Interviewer: How does a small helical binder grip a surface that mixes greasy side chains with amides and lysines? That is the problem posed by this site on a putative PIN family toxin component from Candidatus Gottesmanbacteria.

The target: MKIVFNASVLFSAFRSSKGGSRKLLTLLKKKQLQGMISEVILDETLKHADKIPMDRERLKGEIEKYFPKILPAPEKQHVEGYKNRMLDPGDAHLFATCQEAKATYLVSLDKHHVLSLNGKIKGIIILSPKQLLEIMRKYS

The starting 71-residue minibinder: SKLLEALEKKHIEHDTQAIVDKQQLDGLIAKGAPEADIAETKSNYEYAAVERDEYKAKVDAYKRAHGIPLN

Predicted starting complex, target first:
């Protein structure tokens, strides 16, 4: 199970000591999930560091403990191929990353722009942290 | 048993999609979303549920043929 993490999930996990996103970090540390992020996802997460009680360099170090290999930014041509299928063109990189990494799962908290695309992007299962935890409980 | 692992992976993928689709469908109905969105999500759910059941049957058939418990 290869899972791309949206920045919204990382932000939630590091802002709060509780909740579904934080539980996913525990499963990553236990190697019960194969979680993936790109350089673009990392940068998006770090842009919100002022709202997390942790400086940017420390936050980057913490993220790298859970994602020891950061994927490169996806190819520009793959990103462009998704832009017209997005409600927010700034989300196209998530789907290009899934394609390049051969990840069939994308986890997000963005109900309006990302979760709403469920069933519209063939080959990618888009789900919330709560839904992912539900699947993990059922099949673990 | 690489075949069993591949069948189980497909079963889980389709069940996951069915669960996500069902929850989305219930949410769209509850908020009175456009009929076209409800119909599309219902179709996606029904397709995923059929595929889930078909792969479950394939997993069970493989397990029976090889003396593996169905639990």

Designer: Nonpolar groups need cover, and polar groups need partners. The binder's first helix lies against the target's strand residues Tyr105 and Ile125, its helix from Gln131 to Tyr139, and loop residue Asn118. The second helix reaches Lys120 in that loop. All structures and binding outcomes here are computed, and none is measured.

Interviewer: What is the expected effect of Gln17 to His, Val20 to Gln and Glu40 to Trp together?

Designer: Binding is expected to diminish greatly. In the start, Gln17 hydrogen-bonds to the target's Asn118 and touches Ile125, Val20 rests against Gln131, and Glu40 forms a salt bridge with Lys120. Tryptophan cannot supply that charge, but the variant has no reliable pose, so blame cannot be assigned.

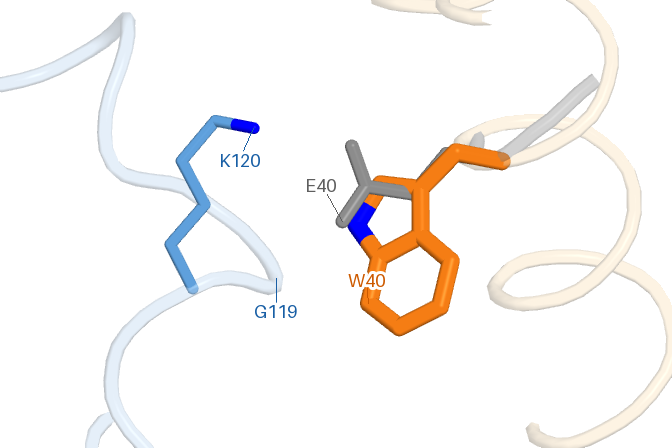
Glu40 to Trp, overlaid on the earlier pose near Gly119 and Lys120, with the old side chain gray, the new one orange and target residues blue. The close-ups each come from a single predicted structure, whose polar contacts are dashed; a bond that most other predictions lack is treated as absent in the text.

Interviewer: Ile12 to Phe, Ile19 to Met and Asn44 to Asp: stronger, weaker or unchanged?

Designer: Much weaker, by prediction. The isoleucines lie against the target's Tyr139 and Ile135 respectively, while Asn44 grazes Gly119. Reshaping those nonpolar contacts may spoil the fit, though no trustworthy pose emerges to confirm it.

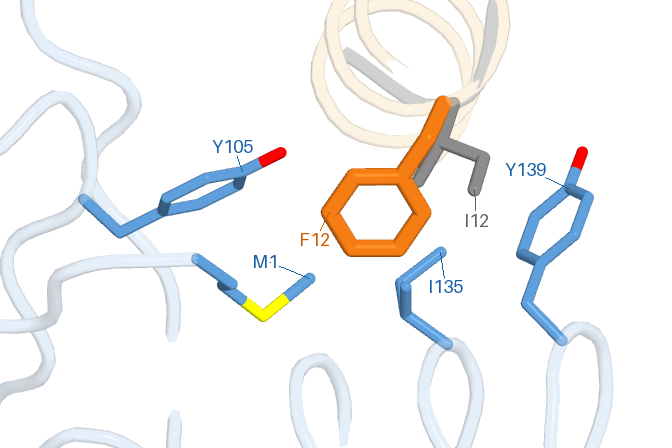
Ile12 to Phe, overlaid on the earlier pose beside the target's Met1, Tyr105, Ile135 and Tyr139.

Interviewer: How does Lys9 to Glu compare with the start?

Designer: It is predicted to bind more tightly and becomes the current lead. Lys9 has no lasting target contact, and Glu9 only brushes the target's Met1. Negative charge may suit this lysine-rich target, but the contacts hardly explain the gain.

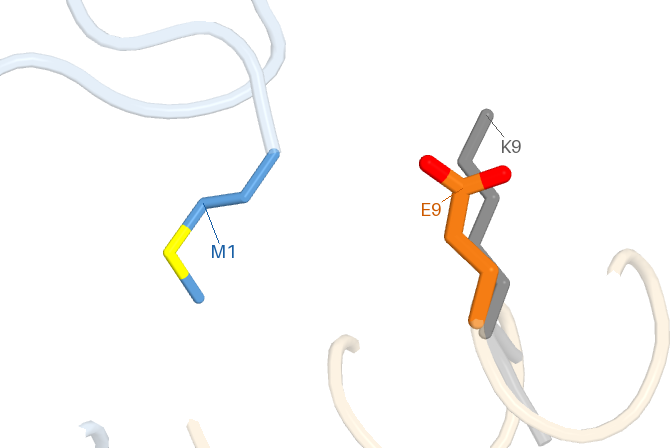
Lys9 to Glu, with the target's Met1.

Interviewer: Is Ile68 to Leu deleterious?

Designer: No, it is predicted to be about neutral. Neither side chain engages the target from this loop near the binder's end. The current lead keeps isoleucine.

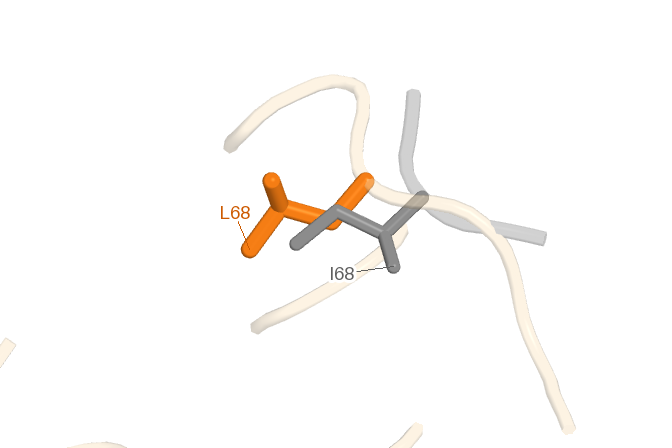
Ile68 to Leu, with no target residue close enough to draw.

Interviewer: What outcome is expected for Asn44 to Leu?

Designer: Binding is likely to be severely impaired. Leucine presses against the target's Gly119, which asparagine only skims, while the binder's His11 and Asp15 lose their packing with Tyr139. Extra contact on the second helix may tilt the first out of place.

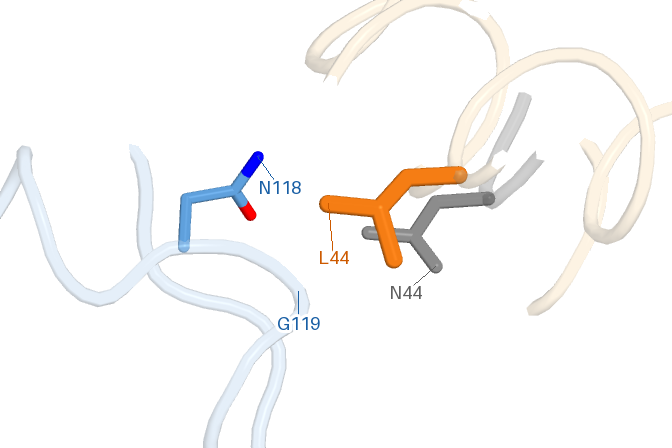
Asn44 to Leu, with the target's Asn118 and Gly119.

Interviewer: Could I order Gln17 to His with Val20 to Ile without losing binding?

Designer: No, predicted binding drops sharply, and the pose becomes uncertain. Histidine may not reproduce glutamine's bond to the target's Asn118, or isoleucine may crowd Gln131. The two effects cannot be separated.

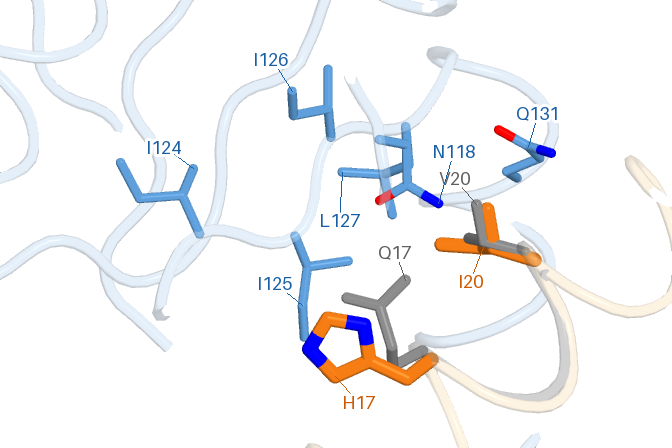
Val20 to Ile and Gln17 to His, with the target's Asn118, Ile124 through Leu127, and Gln131.

Interviewer: What should Ile12 to Val with Val20 to Ala do?

Designer: The expected result is a large loss. Both substitutions trim side chains that touch the target, at Tyr139 and Gln131 respectively. They could leave gaps, although the model finds no dependable pose.

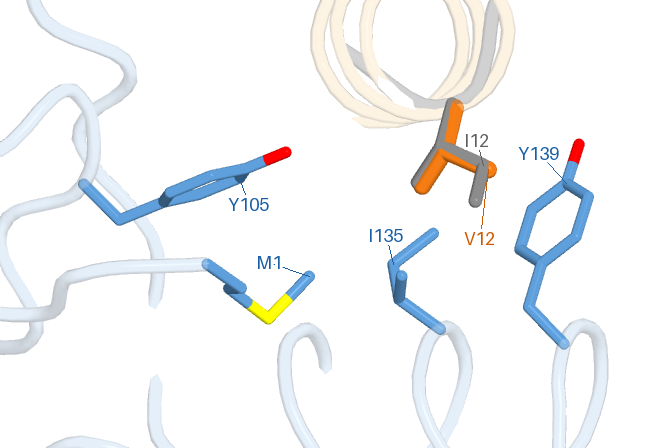
Ile12 to Val, overlaid on the earlier pose near the target's Met1, Tyr105, Ile135 and Tyr139.

Interviewer: Where would you place Gln24 to Ser?

Designer: Among the weaker binders, as modelled. Glutamine hydrogen-bonds to the target's Asn118, and serine seems too short to reach. The salt bridge from the binder's Glu40 to Lys120 also goes, suggesting that Gln24 steadies the hold on this loop.

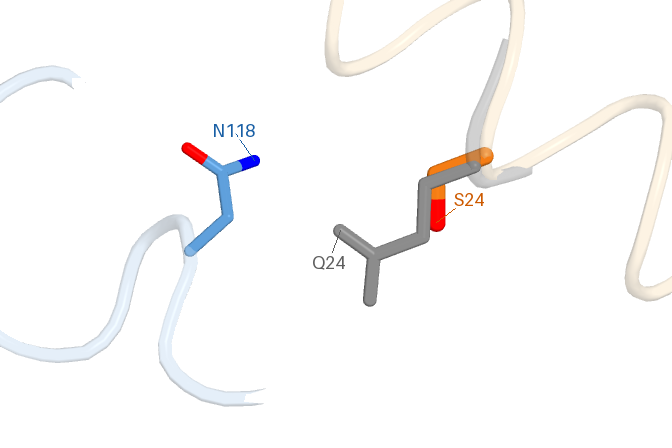
Gln24 to Ser, with the target's Asn118.

Interviewer: How does Asp15 to Ser bind relative to the current lead?

Designer: More weakly, the prediction says. Serine preserves the hydrogen bond and packing with the target's Tyr139 but loses the salt bridge to Lys138. That points to the charge itself being useful.

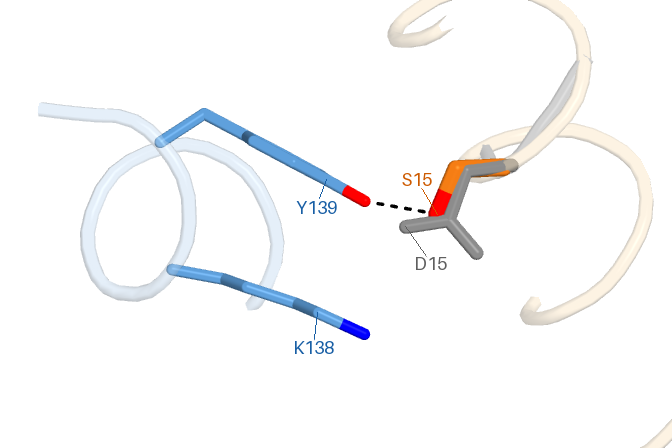
Asp15 to Ser, with the target's Lys138 and Tyr139.

Interviewer: Does Asp15 to Met harm binding?

Designer: Yes, badly, in the model. Methionine lies against the target's Ile135, Lys138 and Tyr139, but forfeits both salt bridge and hydrogen bond. The binder's His11 also leaves Tyr139, and Glu13 leaves Tyr105 and Ile125. Nonpolar contact seems a poor replacement for polar pairing here.

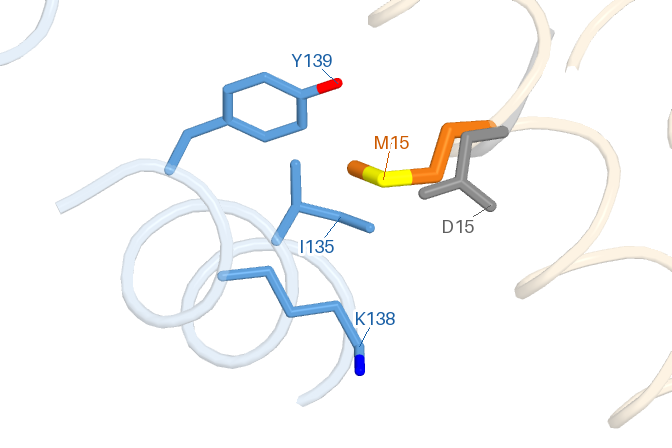
Asp15 to Met, with the target's Ile135, Lys138 and Tyr139.

Interviewer: What is the forecast for Glu13 to Tyr with Ala48 to Ser?

Designer: Likely much improved binding, and both enter the current lead. Tyrosine keeps glutamate's contacts with the target's Thr104, Tyr105 and Ile125 and adds a hydrogen bond to the Gly123 backbone. The binder's Val20 also gains Leu127. A ring plausibly covers this patch better than a carboxylate. Position 48 stays clear of the target, but this variant cannot apportion credit.

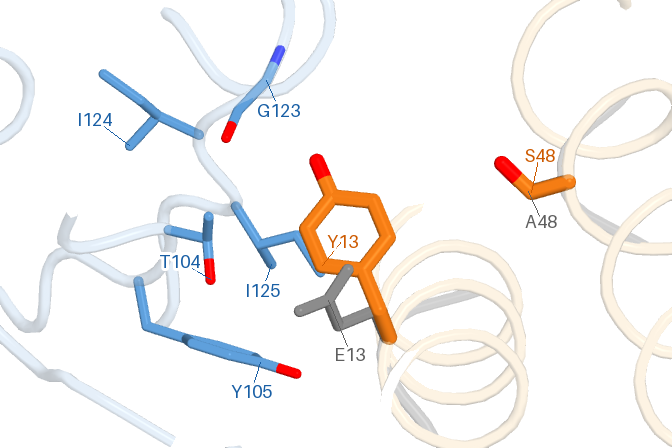
Glu13 to Tyr and Ala48 to Ser, with the target's Thr104, Tyr105, Gly123, Ile124 and Ile125.

Interviewer: Can I order Asp15 to Leu with Asp21 to Tyr and keep binding?

Designer: No, a steep drop is predicted. Leu15 touches the target's Lys138 and Tyr139 without aspartate's polar bonds, and Tyr21 trades a hydrogen bond to Asn118 for contact with Gly119. The binder's Ile12 and Ile19 gain contacts, but Tyr13 loses Tyr105 and its Gly123 bond, and Gln17 loses its Asn118 bond. The added packing apparently cannot compensate.

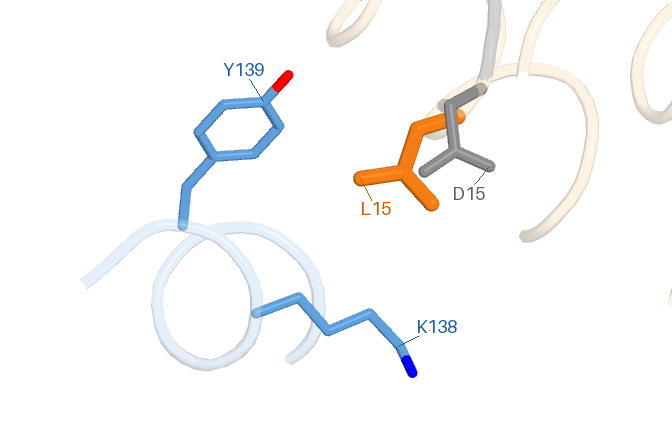
Asp15 to Leu, with the target's Lys138 and Tyr139.

Interviewer: What effect is expected from His11 to Leu with Gln24 to Asp?

Designer: Greatly diminished binding is expected. Leu11 scarcely reaches the target's Tyr139, where histidine nestles. Asp24 still bonds to Asn118, yet Tyr13 loses its Gly123 bond and Val20 loses Leu127. Either substitution might shift the binder's helix.

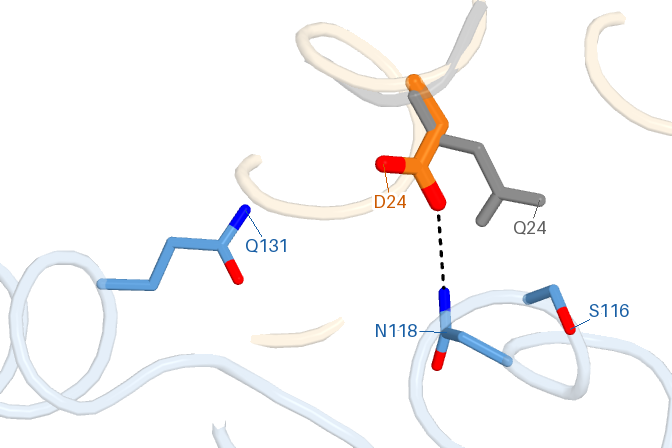
Gln24 to Asp, with the target's Ser116, Asn118 and Gln131.

Interviewer: Is Gln17 to Phe stronger, weaker or the same?

Designer: Far weaker in the prediction, with no credible pose. Glutamine both touches the target's Ile125 and bonds to Asn118, and phenylalanine cannot make that bond. Both histidine variants also fare poorly, alongside other substitutions, so a slim, flexible amide may fit best.

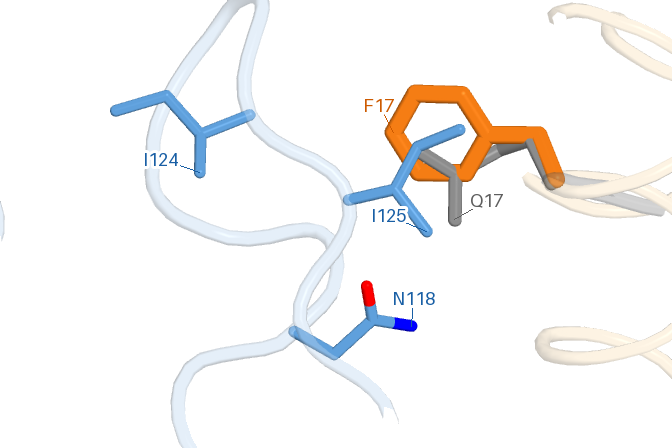
Gln17 to Phe, with the target's Asn118, Ile124 and Ile125.

Interviewer: How does the variant with His14 to Asn, Asp21 to Ser and Ile68 to Leu compare?

Designer: It is modelled to bind more tightly, and all three join the current lead. Positions 14 and 68 have no steady target contact before or after. Ser21 gives up aspartate's hydrogen bond to the target's Asn118, while Gln24 gains one to that residue's backbone. A smaller neighbor may let Gln24 settle, but the cause is not isolated.

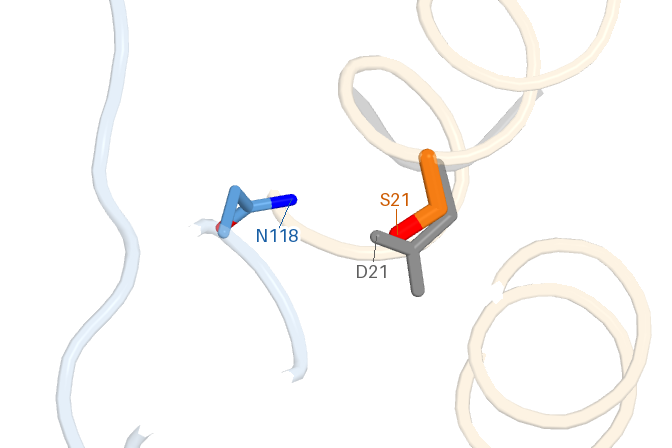
Asp21 to Ser, with the target's Asn118.

Interviewer: Is changing Tyr13 to Glu deleterious?

Designer: Yes, strongly, by prediction. Glutamate still touches the target's Thr104, Tyr105 and Ile125 and even bonds to Thr104, but loses the packing and backbone bond at Gly123. This lone reversal supports tyrosine as the main source of the earlier paired gain.

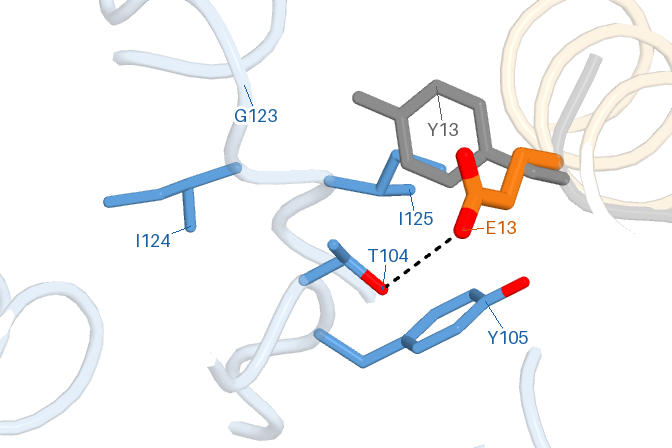
Tyr13 to Glu, with the target's Thr104, Tyr105, Gly123, Ile124 and Ile125.

Interviewer: Which design is best overall?

Designer: The one carrying Glu9, Tyr13, Asn14, Ser21, Ser48 and Leu68. It has a confidently modelled interface and is predicted to bind far better than the start.

Its sequence: SKLLEALEEKHIYNDTQAIVSKQQLDGLIAKGAPEADIAETKSNYEYSAVERDEYKAKVDAYKRAHGLPLN

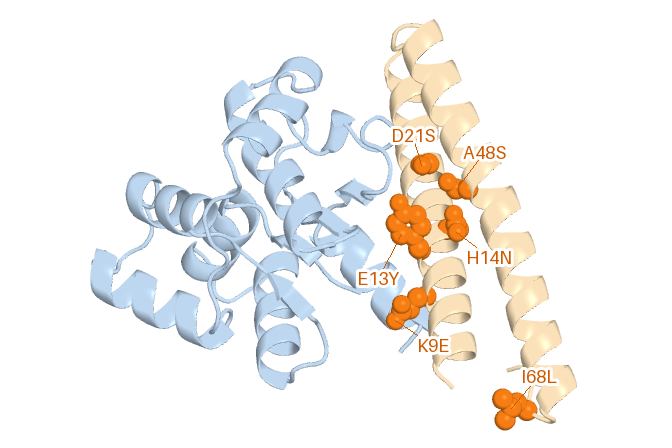
The final complex, with the target pale blue, the binder pale orange and side chains that differ from the start as orange spheres.

Interviewer: What does this target want from a binder?

Designer: The predictions favor a first helix with tyrosine at 13, covering the target's Tyr105 and Ile125 and bonding to Gly123. They favor aspartate at 15 for Lys138 and Tyr139, glutamines at 17 and 24 for Asn118, and glutamate over lysine at 9.

The binder's His11, Ile12, Thr16, Ile19 and Val20 supply the remaining packing, Gln23 bonds to the target's Gln131 and Glu134, and Glu40 pairs with Lys120. None of these is tested alone, so their individual importance is less certain.

The predictions argue against removing the charge at 15, putting a ring at 17, shortening 24 or placing leucine at 44. At this site, extra nonpolar contact tends to disappoint when it displaces existing polar bonds or packing.